User: The target is a PPOX class F420-dependent oxidoreductase: MASIPESFHDLFERETYAHFATVMPDGTPQVTPVWVDYDVEADRVLVNTARGRRKEQNASRDPKVGLSMVDPDDPYRFVSVRGEVDELTEEGAVEHINELARRYMDAEEYPGLDEEEGARVQIRIRPDDVAAGGAD

The starting antibody Fv is: VH: QLQLQESGPGLVKPSETLTLTCTVSGGSISDPTDFWVWIRQPPGKGLEWIGHIQVDGATDYNPSLKSRVTVSVDTSKNQFSLKLNSVAATDTALYYCARLNSRGLGGAPAIWGQGTLVTVSS VL: QSALTQPASVSGSPGQSITISCTGTSSDDLLEHGVSWYQQHPGKAPELMIYKIIKRPSGVSDRFSGSKSGNTASLTISGLQAEDEADYYCSSLPGLYSRVFGGGTKLTVL

Reply: All structures and binding effects here are inferred by computation, not observed.

User: What does H:T33G/L:H33N do, numbering sequentially along each chain?

Reply: The pair is predicted to weaken binding. Originally, heavy-chain H:Thr33 rests against target Asp73, while light-chain L:His33 touches target Val34 and Trp35 and hydrogen-bonds with target Tyr17 and Trp35. The variant has no reliable pose, and neither substitution can be blamed alone. The starting design remains the reference, the best so far.

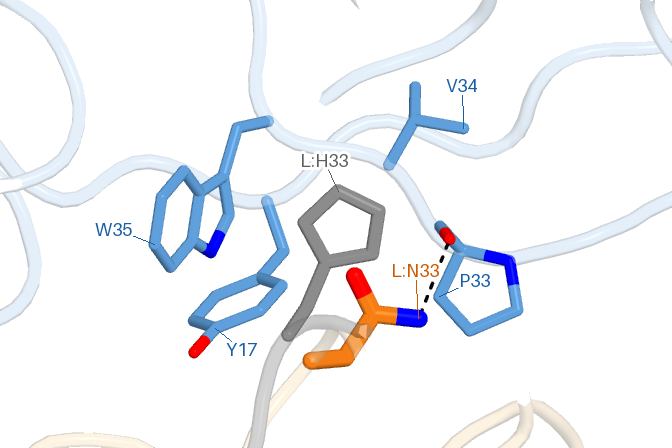
L:H33N is shown with the old side chain gray, the new one orange, and target Tyr17, Pro33, Val34 and Trp35 blue. The close-ups each come from a single predicted structure, whose polar contacts are dashed; the discussion ignores those that don't recur across predictions.

User: What about H:Q54H?

Reply: This variant is less likely to bind, by the model. H:Gln54 in CDR-H2 has no stable target contact and the variant cannot be placed confidently, so the contacts offer no explanation.

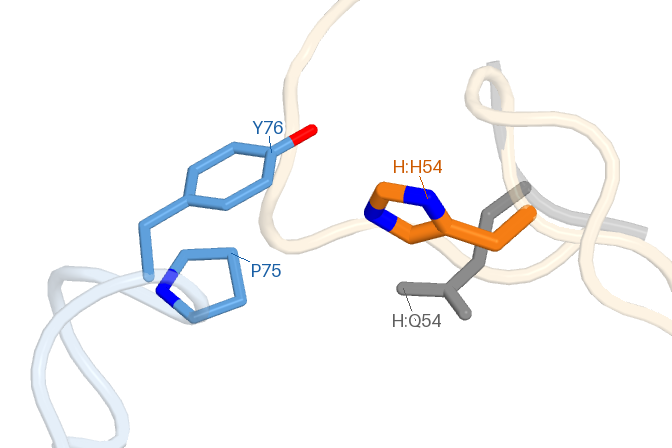
H:Q54H is overlaid on the earlier pose near target Pro75 and Tyr76.

User: And L:D29E?

Reply: It is predicted to diminish binding. L:Asp29 in CDR-L1 forms salt bridges with target Arg53 and Lys55. Glutamate keeps the charge but adds a carbon, so reach may matter, although its placement is uncertain.

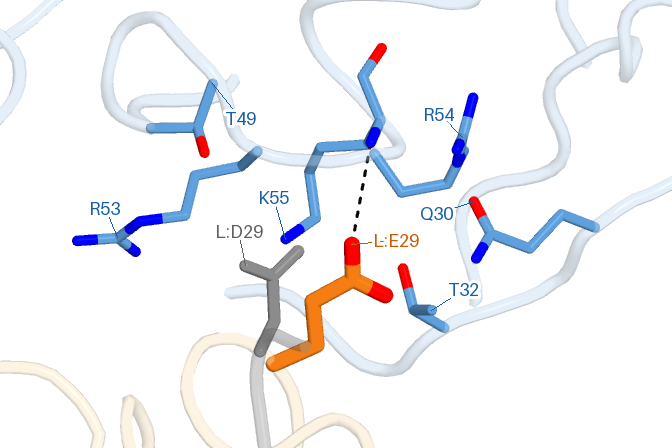
L:D29E appears with target residues including Thr49, Arg53 and Lys55.

User: How does H:G107L/L:H33P fare?

Reply: It is predicted to strengthen binding greatly and becomes the reference. In CDR-H3, H:Leu107 lies against target Tyr17, where glycine made no lasting contact. In CDR-L1, L:Pro33 trades histidine's packing for contact with target Tyr17 and Pro33, and its backbone hydrogen-bonds to target Trp35. L:Leu96 also reaches target Pro33, while L:Leu93 leaves target Tyr17. Covering this nonpolar patch plausibly helps, but this step cannot divide the credit.

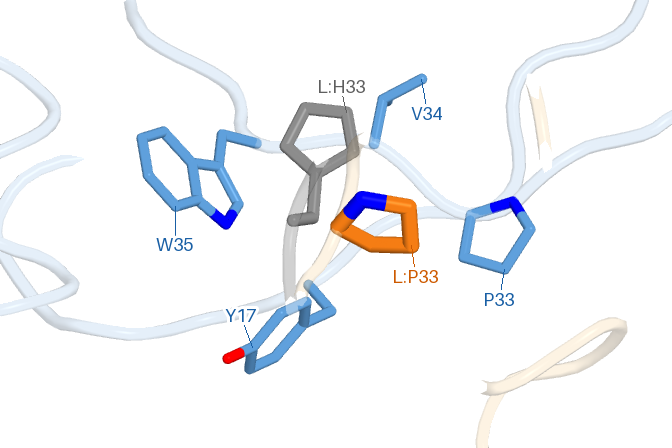
L:H33P is shown beside target Tyr17, Pro33, Val34 and Trp35.

User: What happens with L:L96H?

Reply: Binding is predicted to weaken sharply. L:Leu96 in CDR-L3 sits against target Tyr17, His19 and Pro33. The more polar histidine probably suits that patch poorly, though no dependable pose emerges.

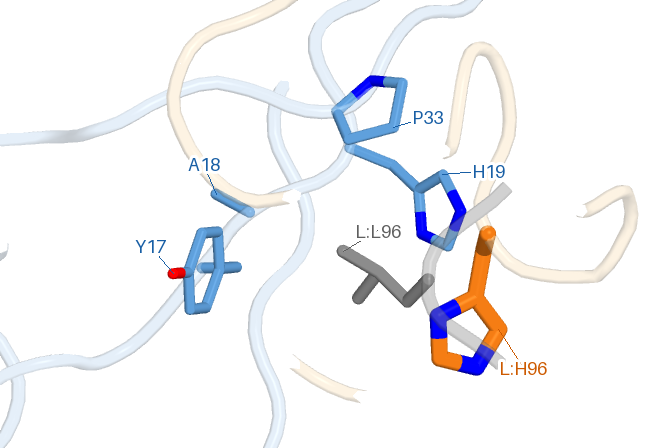
L:L96H is overlaid on the earlier pose by target Tyr17, Ala18, His19 and Pro33.

User: And H:V55A?

Reply: Predicted binding is essentially unchanged, so the reference stays. Neither residue at this CDR-H2 position steadily touches the target, though L:Pro33 loses contact with target Tyr17.

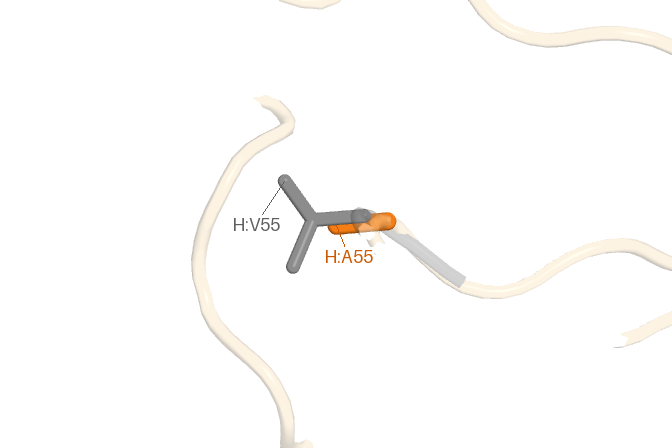
H:V55A is shown with no target residue close enough to draw.

User: What does L:G95A do?

Reply: It is predicted to boost binding and joins the reference. Glycine in CDR-L3 grazes target His19 and Pro33, and alanine only the latter. Elsewhere, L:Leu31 gains packing against target Thr32 and Pro33, and L:Asp28 hydrogen-bonds to the backbone of target Arg54, while hydrogen bonds to target Trp35 and Glu115 disappear. Alanine may act indirectly, by restricting the loop.

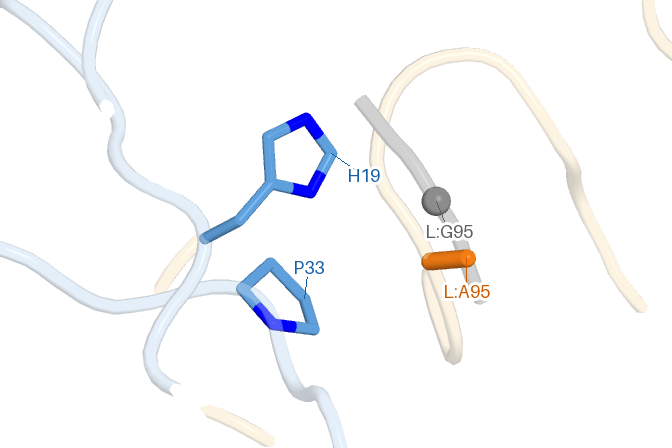
L:G95A appears near target His19 and Pro33.

User: How about H:P32V?

Reply: By the model, this variant is far less likely to bind. Both residues contact target Pro75, so proline's value may lie in shaping CDR-H1. Light-chain contacts also shift, with L:Asp28 leaving target Arg53 and Arg54.

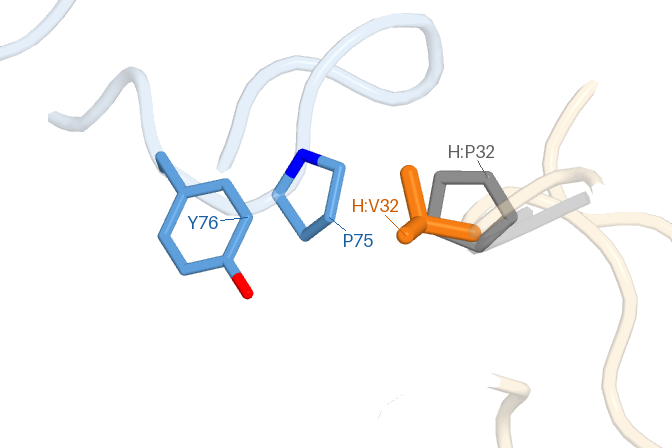
H:P32V is shown beside target Pro75 and Tyr76.

User: And H:G106L?

Reply: It is predicted to diminish binding greatly. H:Gly106 in CDR-H3 brushes target Tyr17, whereas leucine finds no steady partner. H:Leu105 gains contact with target Glu15, but L:Asp28 and L:Leu31 lose some packing. The loop may need glycine's small size or flexibility.

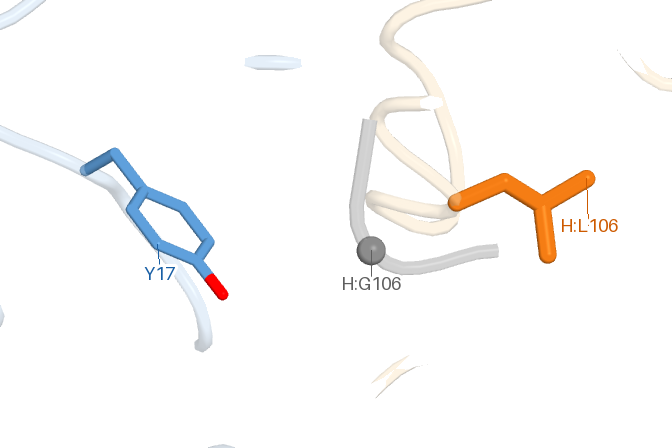
H:G106L appears with target Tyr17.

User: What comes of H:T33I?

Reply: The substitution is predicted to weaken binding. Both side chains meet target Asp73 from CDR-H1, so the contacts leave this unexplained. Polar threonine may be a better neighbor for a carboxylate.

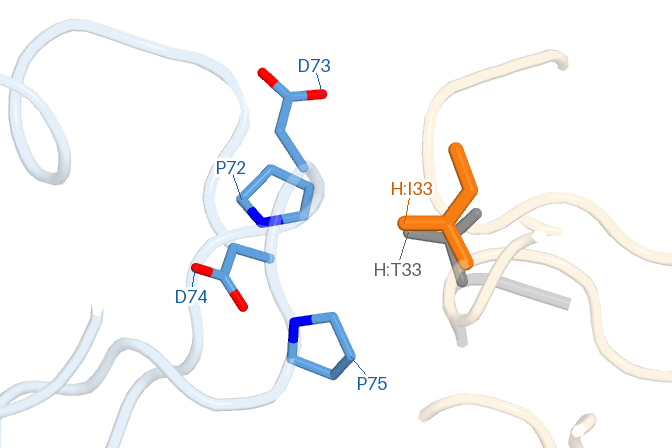
H:T33I is shown by target Pro72, Asp73, Asp74 and Pro75.

User: What does H:V55A do on the current reference?

Reply: Here it is predicted to diminish binding. Again neither residue holds a target contact, so the difference from the earlier step has no visible cause at the interface.

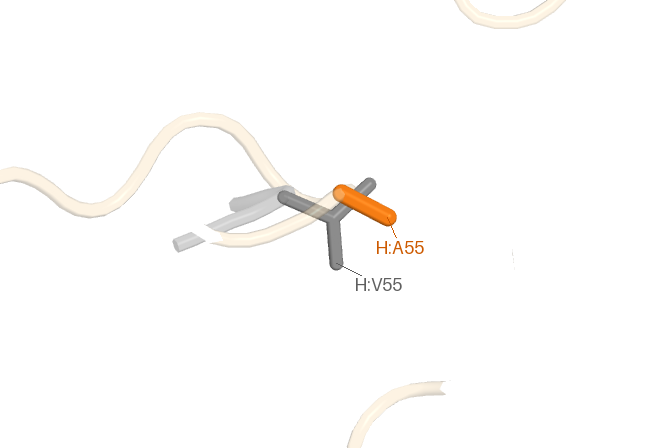
H:V55A appears with no target residue within drawing range.

User: And L:P33H?

Reply: Restoring histidine makes the design less likely to bind, by the model. It hydrogen-bonds with target Trp35 and touches target Val34 and Trp35, but gives up proline's contacts with target Tyr17 and Pro33. This suggests that covering those rings matters more than the hydrogen bonds.

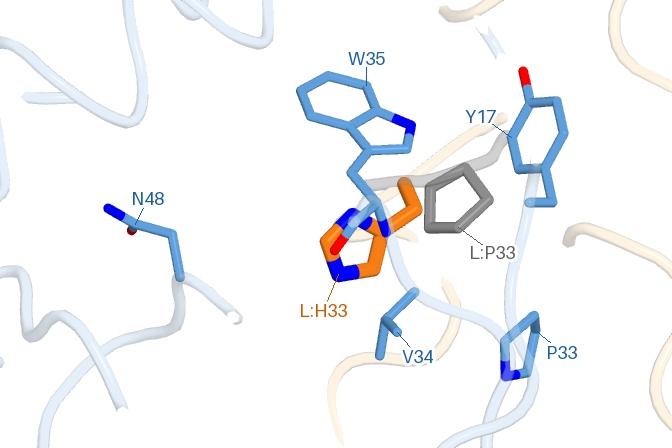
L:P33H is shown among target Tyr17, Pro33, Val34, Trp35 and Asn48.

User: What about H:R103Q?

Reply: It is predicted to weaken binding severely. In the reference, H:Arg103 of CDR-H3 forms a salt bridge with target Asp73. Neutral glutamate cannot supply that pairing, a likely cause, although the variant has no trustworthy pose.

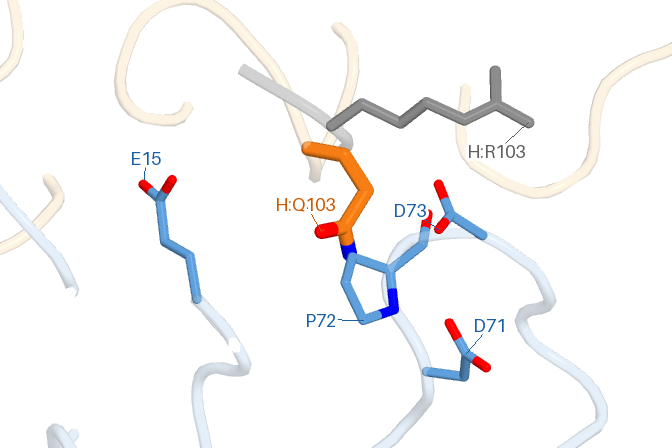
H:R103Q is overlaid on the earlier pose near target Glu15, Asp71, Pro72 and Asp73.

User: How does L:S27R fare?

Reply: Binding is predicted to diminish steeply. Serine in CDR-L1 only skims target Arg53, and arginine only skims target Arg54. Despite some new polar contacts, L:Leu31 loses its packing on target Thr32 and Pro33, and L:Glu32 sits near the like-charged target Glu116. A bulky cation beside this basic stretch may displace the loop.

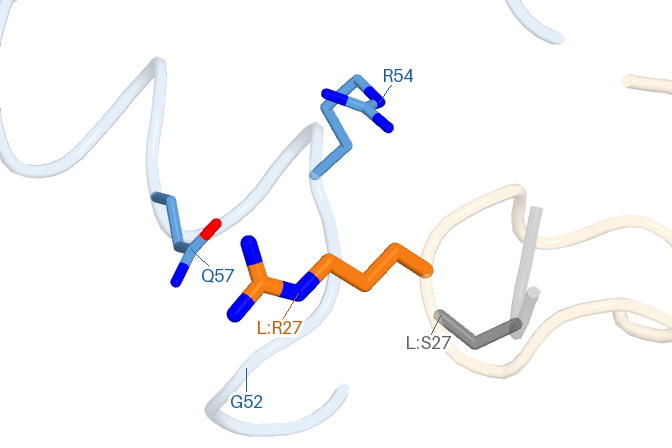
L:S27R is shown near target Gly52, Arg54 and Gln57, with the old binder overlaid on the new pose.

User: And L:I53V?

Reply: The variant is much less likely to bind, by the model. L:Ile53 in CDR-L2 spans target Met105, Tyr110 and Pro111, while valine reaches only the methionine. L:Asp28 and L:Leu31 lose packing too. Removing one carbon apparently leaves this hydrophobic site underfilled.

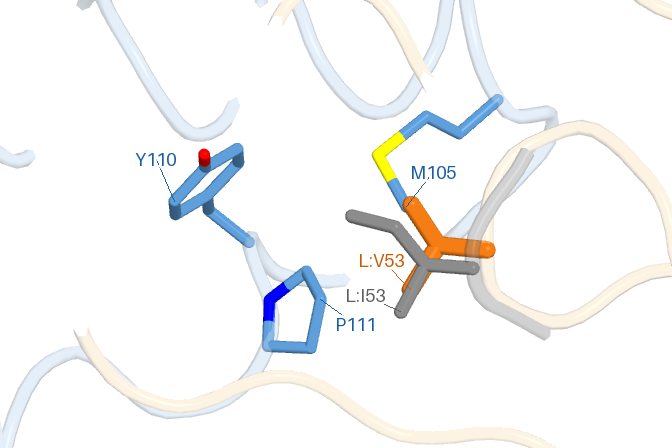
L:I53V appears with target Met105, Tyr110 and Pro111.

User: What does L:P33I do?

Reply: It is predicted to strengthen binding and becomes the reference. Isoleucine keeps proline's contacts with target Tyr17 and Pro33 and exchanges target Val34 for Trp35. Nearby, L:Asp29 and L:Ser27 take over contacts with target Arg53 and Arg54 from L:Asp28. A larger nonpolar side chain seems to cover the three rings better than proline or histidine does.

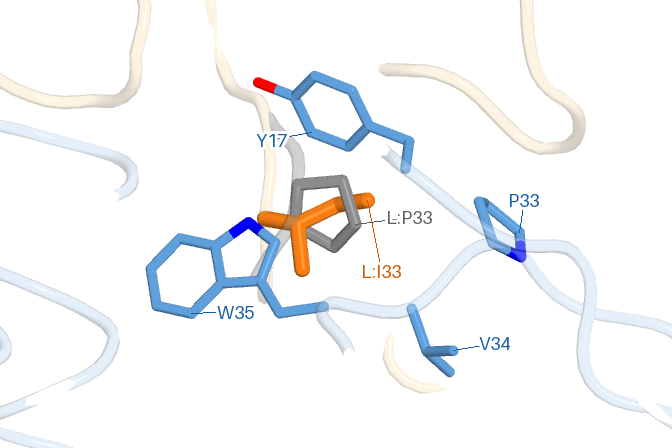
L:P33I is shown against target Tyr17, Pro33, Val34 and Trp35.

User: Which design is best overall?

Reply: The one carrying H:G107L/L:H33I/L:G95A, which by the model is far more likely to bind than the start and has a confidently predicted interface: VH: QLQLQESGPGLVKPSETLTLTCTVSGGSISDPTDFWVWIRQPPGKGLEWIGHIQVDGATDYNPSLKSRVTVSVDTSKNQFSLKLNSVAATDTALYYCARLNSRGLGLAPAIWGQGTLVTVSS VL: QSALTQPASVSGSPGQSITISCTGTSSDDLLEIGVSWYQQHPGKAPELMIYKIIKRPSGVSDRFSGSKSGNTASLTISGLQAEDEADYYCSSLPALYSRVFGGGTKLTVL

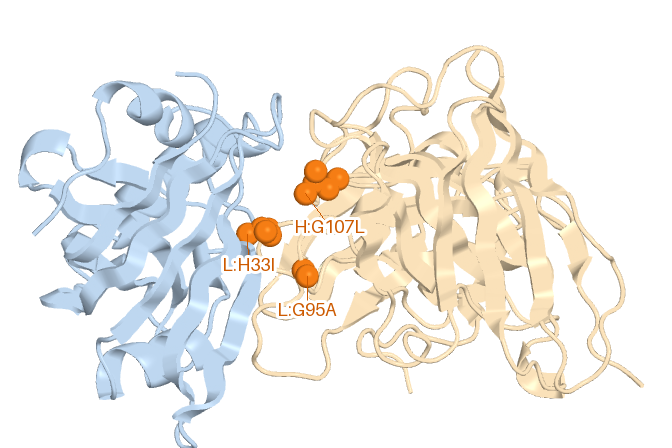
The final complex has the target in pale blue, the binder in pale orange, and side chains that differ from the start as orange spheres.

User: What does this target want from a binder?

Reply: The predictions favor nonpolar cover over target Tyr17, Pro33 and Trp35, supplied by L:Ile33, L:Leu96 and H:Leu107, though the last is never tested alone. They also favor isoleucine's full reach at L:53, against target Met105 and Pro111.

Around those patches they favor complementary charge, with the short acid L:Asp29 at target Arg53 and Lys55, and H:Arg103 beside target Asp73. Modelled salt bridges from L:Glu32, L:Lys52 and L:Lys55 fit that pattern but are untested. H:Pro32, H:Gly106 and L:Ala95 are preferred, perhaps for loop shape, as is threonine at H:33.

They disfavor histidine on the nonpolar patch, a shorter side chain at L:53, a longer acid at L:29, glutamine at H:103 and arginine at L:27. Even H:Gln54 and H:Val55, with no steady target contact, can carry a predicted cost when changed.